The target is a bacterial excinuclease ABC C subunit domain protein, possibly a single domain of it. The site spans strands, neighbouring helices and loops, including the C-terminal tail.

The target sequence is: MYYTYVLESLASGRHYFGHTQNLEERLTRHNSGKVRSTKAFRPWRLIYYEEFATRSEAFQREQFFKTIEGRQWLKGRGIL

The starting binder is an antibody Fv: VH: QITLKESGPTLVKPTQTLTLTCTVSGFSLTKYEIHWIRQPPGKALEWLGVINTLGGANYNAAFMSRLTITKDNSKNQVVLTMNNMDPVDTATYYCARYKIRDLYFDYWGQGTLVTVSS VL: DIQMTQSPSSLSASVGDRVTITCKASQDIYYALAWYQQKPGKAPKLLIYDASKRFTGVPDRFSGSGYGTDFTFTISSLQPEDIATYFCQQYLSILTTFGQGTKLEIK

Folding the sequences together gives this model.
């Protein structure tokens, strides 16, 4: 299974979008400072995810969340 | 007024399938997630899974092989199905409304005790 | 999984006493912690979120504190209606876990 996920910085309220096969392991990597793009805004909270059968589906969903339309979709659902 | 109510059998035999229905009022299932959580007697609450506003479900890995959550938005109902019940599955089963932005449960049903016994 | 360990598992106290219950997380959850009250035969009720913030309508005698792995829930002056089981929840992620609960009784 593959997951598209949304993180929220506890300190800044910034958001991060990604995909992974293991949500708990990936969240730990973000919070231990092993991901360059997120280490400055630690700590991070996992606030949303979606499950997909393939990596390609999860990647496409991540790319959607990174668009203006995707962020509007997330806000309309109360996620952001 | 926001309410959630669990209904279904209170006694299930080992190997049987449990079906519980959560009926909600005062809010739309298109706008809120519903989670299922259980509490074995004298033990901690265990998160079972969620059905999101689009009808997608996510499950606790410990239960995902035998757990299904579905919903009908027009009937205000969320249905939990758990296969192959065992005496260790004896618990009070709750449905709860999830406050997506804050990641906590703001409204809970009263719960229903399900006993699994031969 | 992030495991939550509560202590004590049960507690007996008198009306007017200060009551303290603790939760310990198996890893850093920062302030992503809630406390619930569950009266016998009733649904759980949210009291405290984000470790220290009182939910709407929750009396001032209930408070929470902590950050990281060690969290404390306090009832400043125990009332008869506070007989319940209290438990914590970590929500660093949507894959949430709960403490085993602390049963509080009036002696």

Binder residues carry H: or L: for the heavy or light chain, numbered sequentially rather than by an antibody scheme; target residues have no prefix. Every structure here, and every gain, loss or neutral effect, is computed rather than measured. Each variant is made from the best design so far, the parent sequence.

Could H:Leu54Trp weaken the interaction with the target? Unlikely; it is predicted to strengthen it. In CDR-H2, leucine rests against the helix residues Trp73 and Arg77. Tryptophan keeps these and reaches Tyr48 and Ile79, so its broad ring probably fills the surface better, although H:Arg101 loses a hydrogen bond to the Leu80 backbone. The edit is kept.

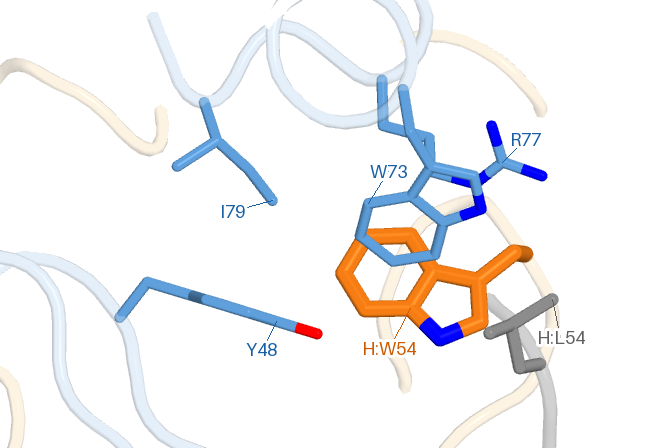
H:Leu54Trp, with the old side chain gray, the new one orange, and target Tyr48, Trp73, Arg77 and Ile79 blue. Dashes in these pictures mark polar contacts in a single prediction; the description keeps to bonds found in a majority of the models.

True or false: the variant with H:Trp54Val and H:Ile100Trp binds less tightly than the parent sequence? True, and the predicted loss is large. No reliable bound structure emerges. Valine may be too small to replace the ring, or tryptophan too bulky where H:Ile100 of CDR-H3 meets Ile79; the pairing leaves this open.

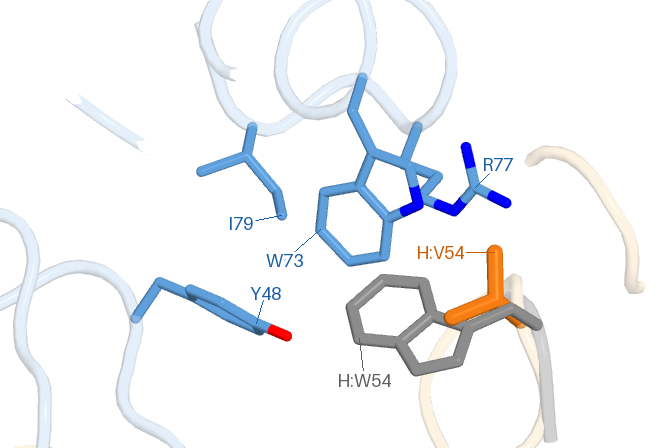
H:Trp54Val, overlaid on the earlier pose, with target Tyr48, Trp73, Arg77 and Ile79.

How is binding affected by H:Arg101Tyr? Very negatively, by prediction. This CDR-H3 arginine forms a salt bridge with Glu8, lies against Ile79 and Leu80, and hydrogen-bonds to Arg45 through its backbone. The tyrosine variant cannot be placed with confidence, so a poor fit of the rigid, neutral ring is only an inference.

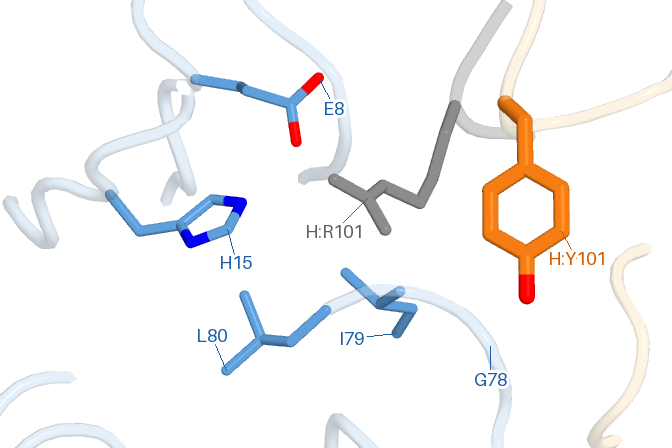
H:Arg101Tyr, overlaid on the earlier pose, with target Glu8, His15, Ile79 and Leu80.

Is H:Arg101Lys with H:Leu103Val bad news for binding? Yes, modelled binding suffers. Lysine keeps the charge but loses the Glu8 salt bridge and the Ile79 contact. Nearby, the shorter valine holds Arg45 but lets go of Ile47, which H:Ile100 picks up. Either edit could be responsible.

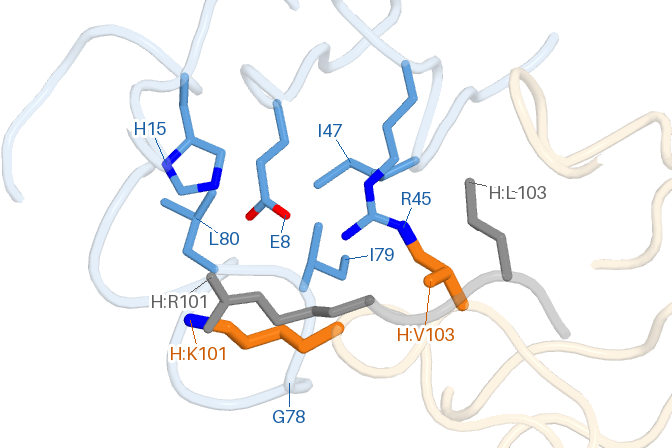
H:Arg101Lys and H:Leu103Val with target Glu8, Arg45, Ile47, Ile79 and Leu80.

In which direction does L:Tyr30Asn shift affinity? Downward; predicted affinity drops sharply. The CDR-L1 tyrosine lies against Asn31 and Pro43, and aromatic rings often pair well with proline. A small amide probably cannot supply that surface, though the variant yields no dependable complex to inspect.

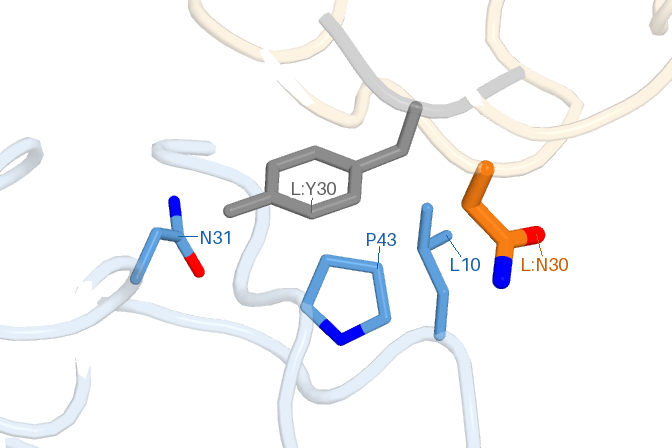
L:Tyr30Asn with target Leu10, Asn31 and Pro43.

Does L:Ala32Ser improve, impair or maintain binding? It is predicted to improve it greatly. This CDR-L1 alanine has no lasting contact, whereas serine hydrogen-bonds to Arg45. That arginine also gains a salt bridge with L:Asp50 and packing from L:Tyr91, while losing its bond to the H:Arg101 backbone. The small hydroxyl seems to settle Arg45 against the light chain. The edit joins the parent sequence.

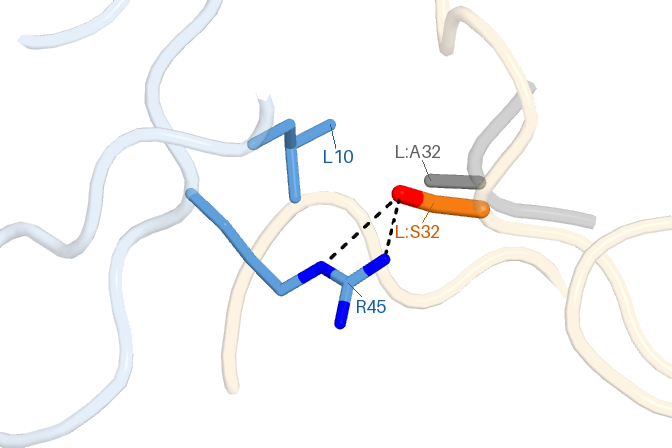
L:Ala32Ser with target Leu10 and Arg45.

Could H:Arg101Ser weaken the interaction? Yes, it is expected to. Here the arginine pairs with Glu8 and lies along Ile47, Ile79 and Leu80. Serine only grazes the target, apparently too short to replace either the salt bridge or the packing.

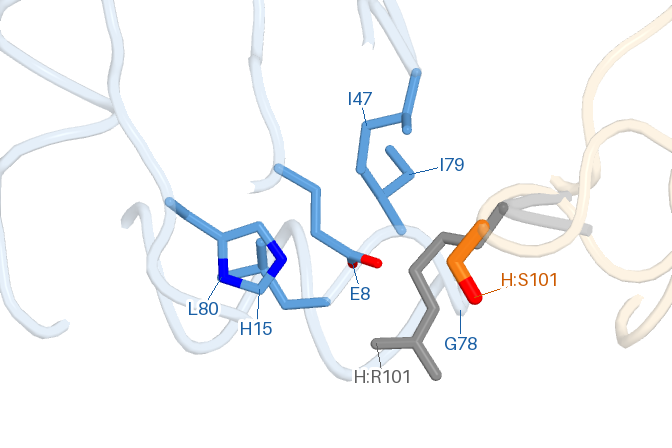
H:Arg101Ser with target Glu8, His15, Ile47, Ile79 and Leu80.

True or false: the H:Asn52Phe variant binds less tightly than the parent sequence? False; it is predicted to bind more tightly. The CDR-H2 asparagine hardly reaches Tyr48, while phenylalanine sits against it. That aromatic contact plausibly outweighs the packing that H:Arg101 loses with Ile47. The edit is carried forward.

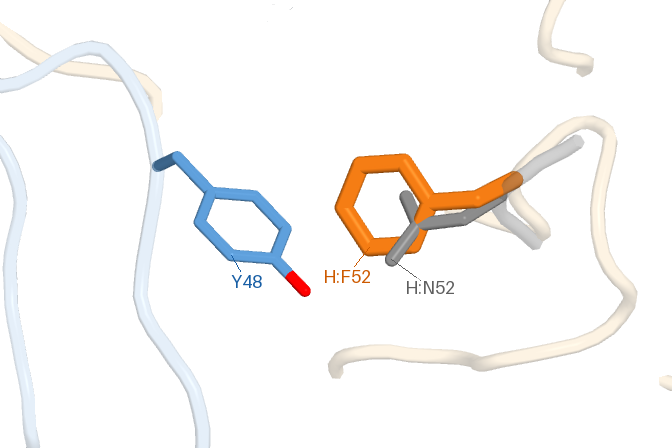
H:Asn52Phe with target Tyr48.

How is binding affected by L:Ser93Ile? Negatively, in the computation. The CDR-L3 serine touches Leu46, and isoleucine adds Leu23, Glu24 and Leu27 on a helix. Other light-chain residues gain contacts too, although L:Leu95 loses Leu23. Crowding is possible, but the contacts do not readily explain the decline.

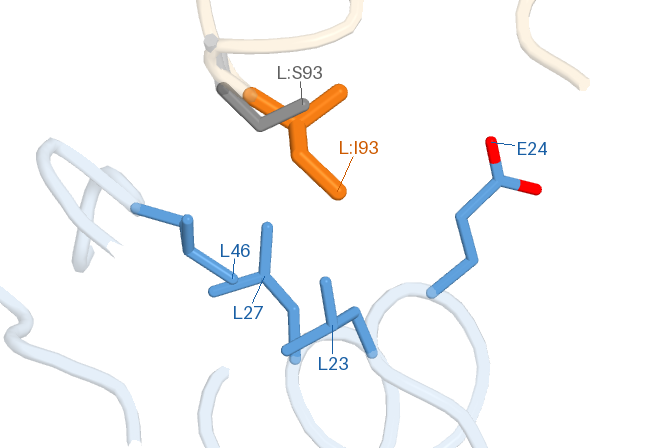
L:Ser93Ile with target Leu23, Glu24, Leu27 and Leu46.

Is combining H:Trp54Leu with H:Arg101Ser bad news? Yes, predicted binding suffers badly, and no trustworthy arrangement is found. The edits remove both the ring spanning Tyr48, Trp73, Arg77 and Ile79 and the arginine linking Glu8 to the tail. This variant alone cannot apportion the loss.

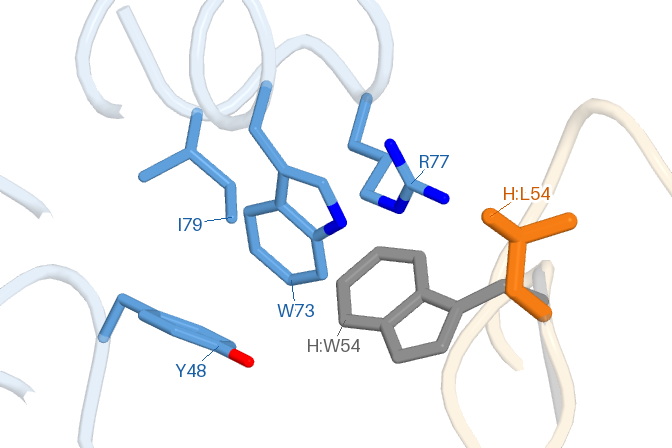
H:Trp54Leu, overlaid on the earlier pose, with target Tyr48, Trp73, Arg77 and Ile79.

Which way does H:Arg101Ser alone shift affinity in the present parent sequence? Neither way; computed affinity is about the same, and arginine stays. Serine again gives up the Glu8 salt bridge and close contact with the tail, and L:Tyr30 slips from Asn31. Since this edit was last tried alone, only H:Phe52 has been added, which perhaps makes the arginine less necessary. The preceding pair's loss therefore seems to depend on removing the tryptophan.

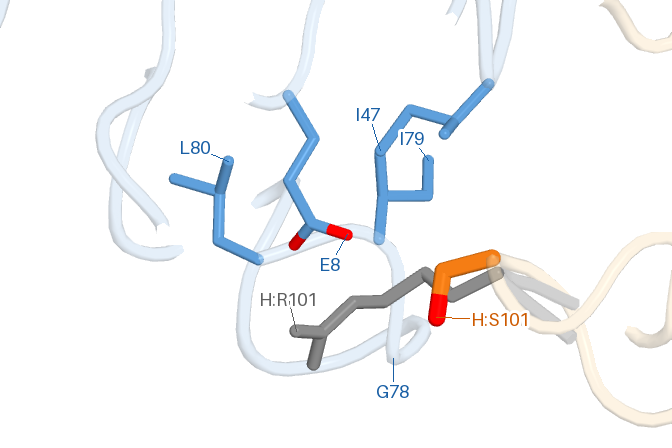
H:Arg101Ser with target Glu8, Ile47, Gly78, Ile79 and Leu80.

Do H:Thr53Arg and L:Tyr91His together improve, impair or maintain binding? They are expected to improve it. In CDR-H2, threonine has no stable contact, while arginine lies against Arg77 and hydrogen-bonds to its backbone. In CDR-L3, histidine merely brushes Arg45, where tyrosine packed. L:Tyr30 also gains a bond to the Asn31 backbone. Neither edit can take sole credit, and both are kept.

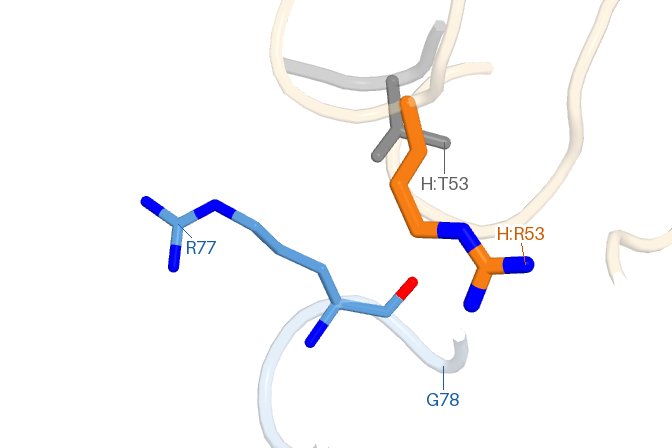
H:Thr53Arg with target Arg77 and Gly78.

Could H:Arg53Glu weaken the interaction? Yes, the predicted weakening is large. Glutamate still touches Arg77 but forms no salt bridge, the backbone hydrogen bond disappears, and H:Ile100 loses Tyr48 and Ile79. The partner that matters is probably the backbone carbonyl of Arg77, which needs a donor that glutamate cannot offer.

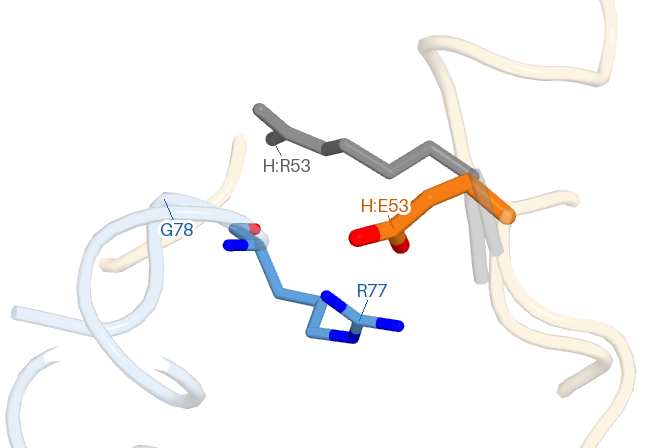
H:Arg53Glu with target Arg77 and Gly78.

True or false: the variant with H:Trp54Leu alone binds less tightly than the parent sequence? True, far less tightly in the model. Leucine retains Arg77 but loses Tyr48, Trp73 and Ile79, and H:Ile100 comes away from Tyr48 and Gly78. The large ring appears both to cover this patch and to support its neighbour's packing.

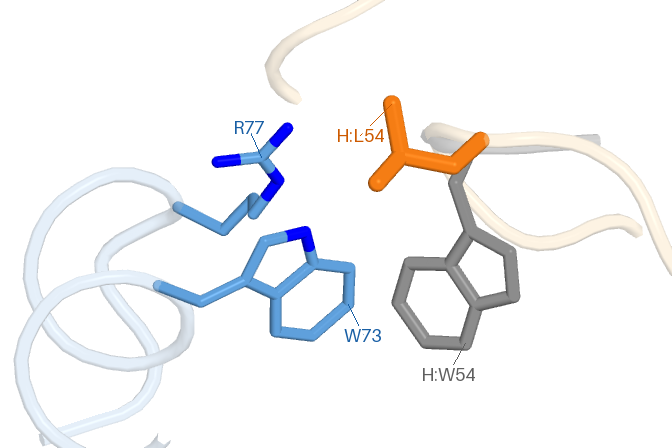
H:Trp54Leu, with the old binder overlaid on the new pose, beside target Trp73 and Arg77.

How is binding affected by H:Tyr59Leu? Hardly at all, by prediction, so tyrosine stays. This CDR-H2 residue only skims Tyr49, and leucine likewise skims Tyr49 and Glu51. The position seems too peripheral for the swap to matter.

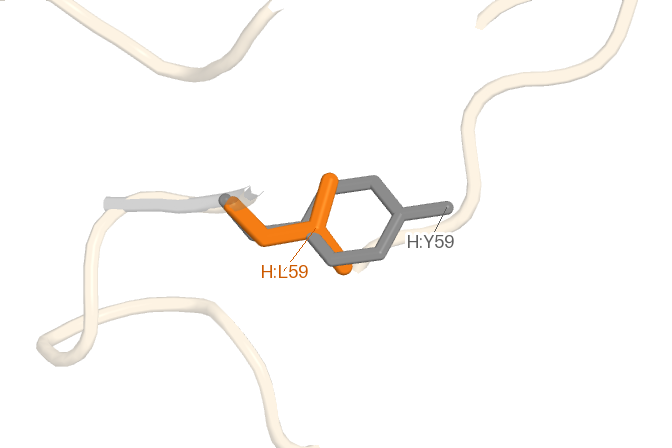
H:Tyr59Leu, with no target residue close enough to be drawn.

The best design overall carries H:Asn52Phe, H:Thr53Arg, H:Leu54Trp, L:Ala32Ser and L:Tyr91His. It is predicted to bind far better than the start, with a confidently modelled interface.

Its sequence is: VH: QITLKESGPTLVKPTQTLTLTCTVSGFSLTKYEIHWIRQPPGKALEWLGVIFRWGGANYNAAFMSRLTITKDNSKNQVVLTMNNMDPVDTATYYCARYKIRDLYFDYWGQGTLVTVSS VL: DIQMTQSPSSLSASVGDRVTITCKASQDIYYSLAWYQQKPGKAPKLLIYDASKRFTGVPDRFSGSGYGTDFTFTISSLQPEDIATYFCQQHLSILTTFGQGTKLEIK

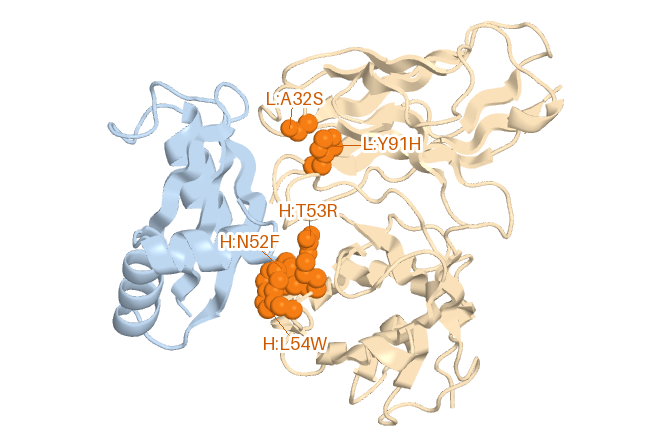
The final complex, with the target pale blue, the binder pale orange and side chains that differ from the start as orange spheres.

What, then, does this target want? In CDR-H2, the predictions favor phenylalanine at H:52 against Tyr48, a long donor such as arginine at H:53 for the Arg77 backbone, and tryptophan at H:54 across Tyr48, Trp73, Arg77 and Ile79. In the light chain, they favor tyrosine at L:30 against Asn31 and Pro43, and serine at L:32 holding Arg45 alongside L:Asp50. Backbone hydrogen bonds from L:Leu92 and L:Ile94 to Leu46, and hydrophobic packing by H:Ile100 and H:Leu103, complete the modelled core, though none is tested alone.

The predictions argue against smaller side chains at H:54 or L:30, an acid at H:53, isoleucine at L:93 and tyrosine at H:101. Arginine is the safest choice at H:101, with serine tolerated only once H:Phe52 is present alongside H:Trp54.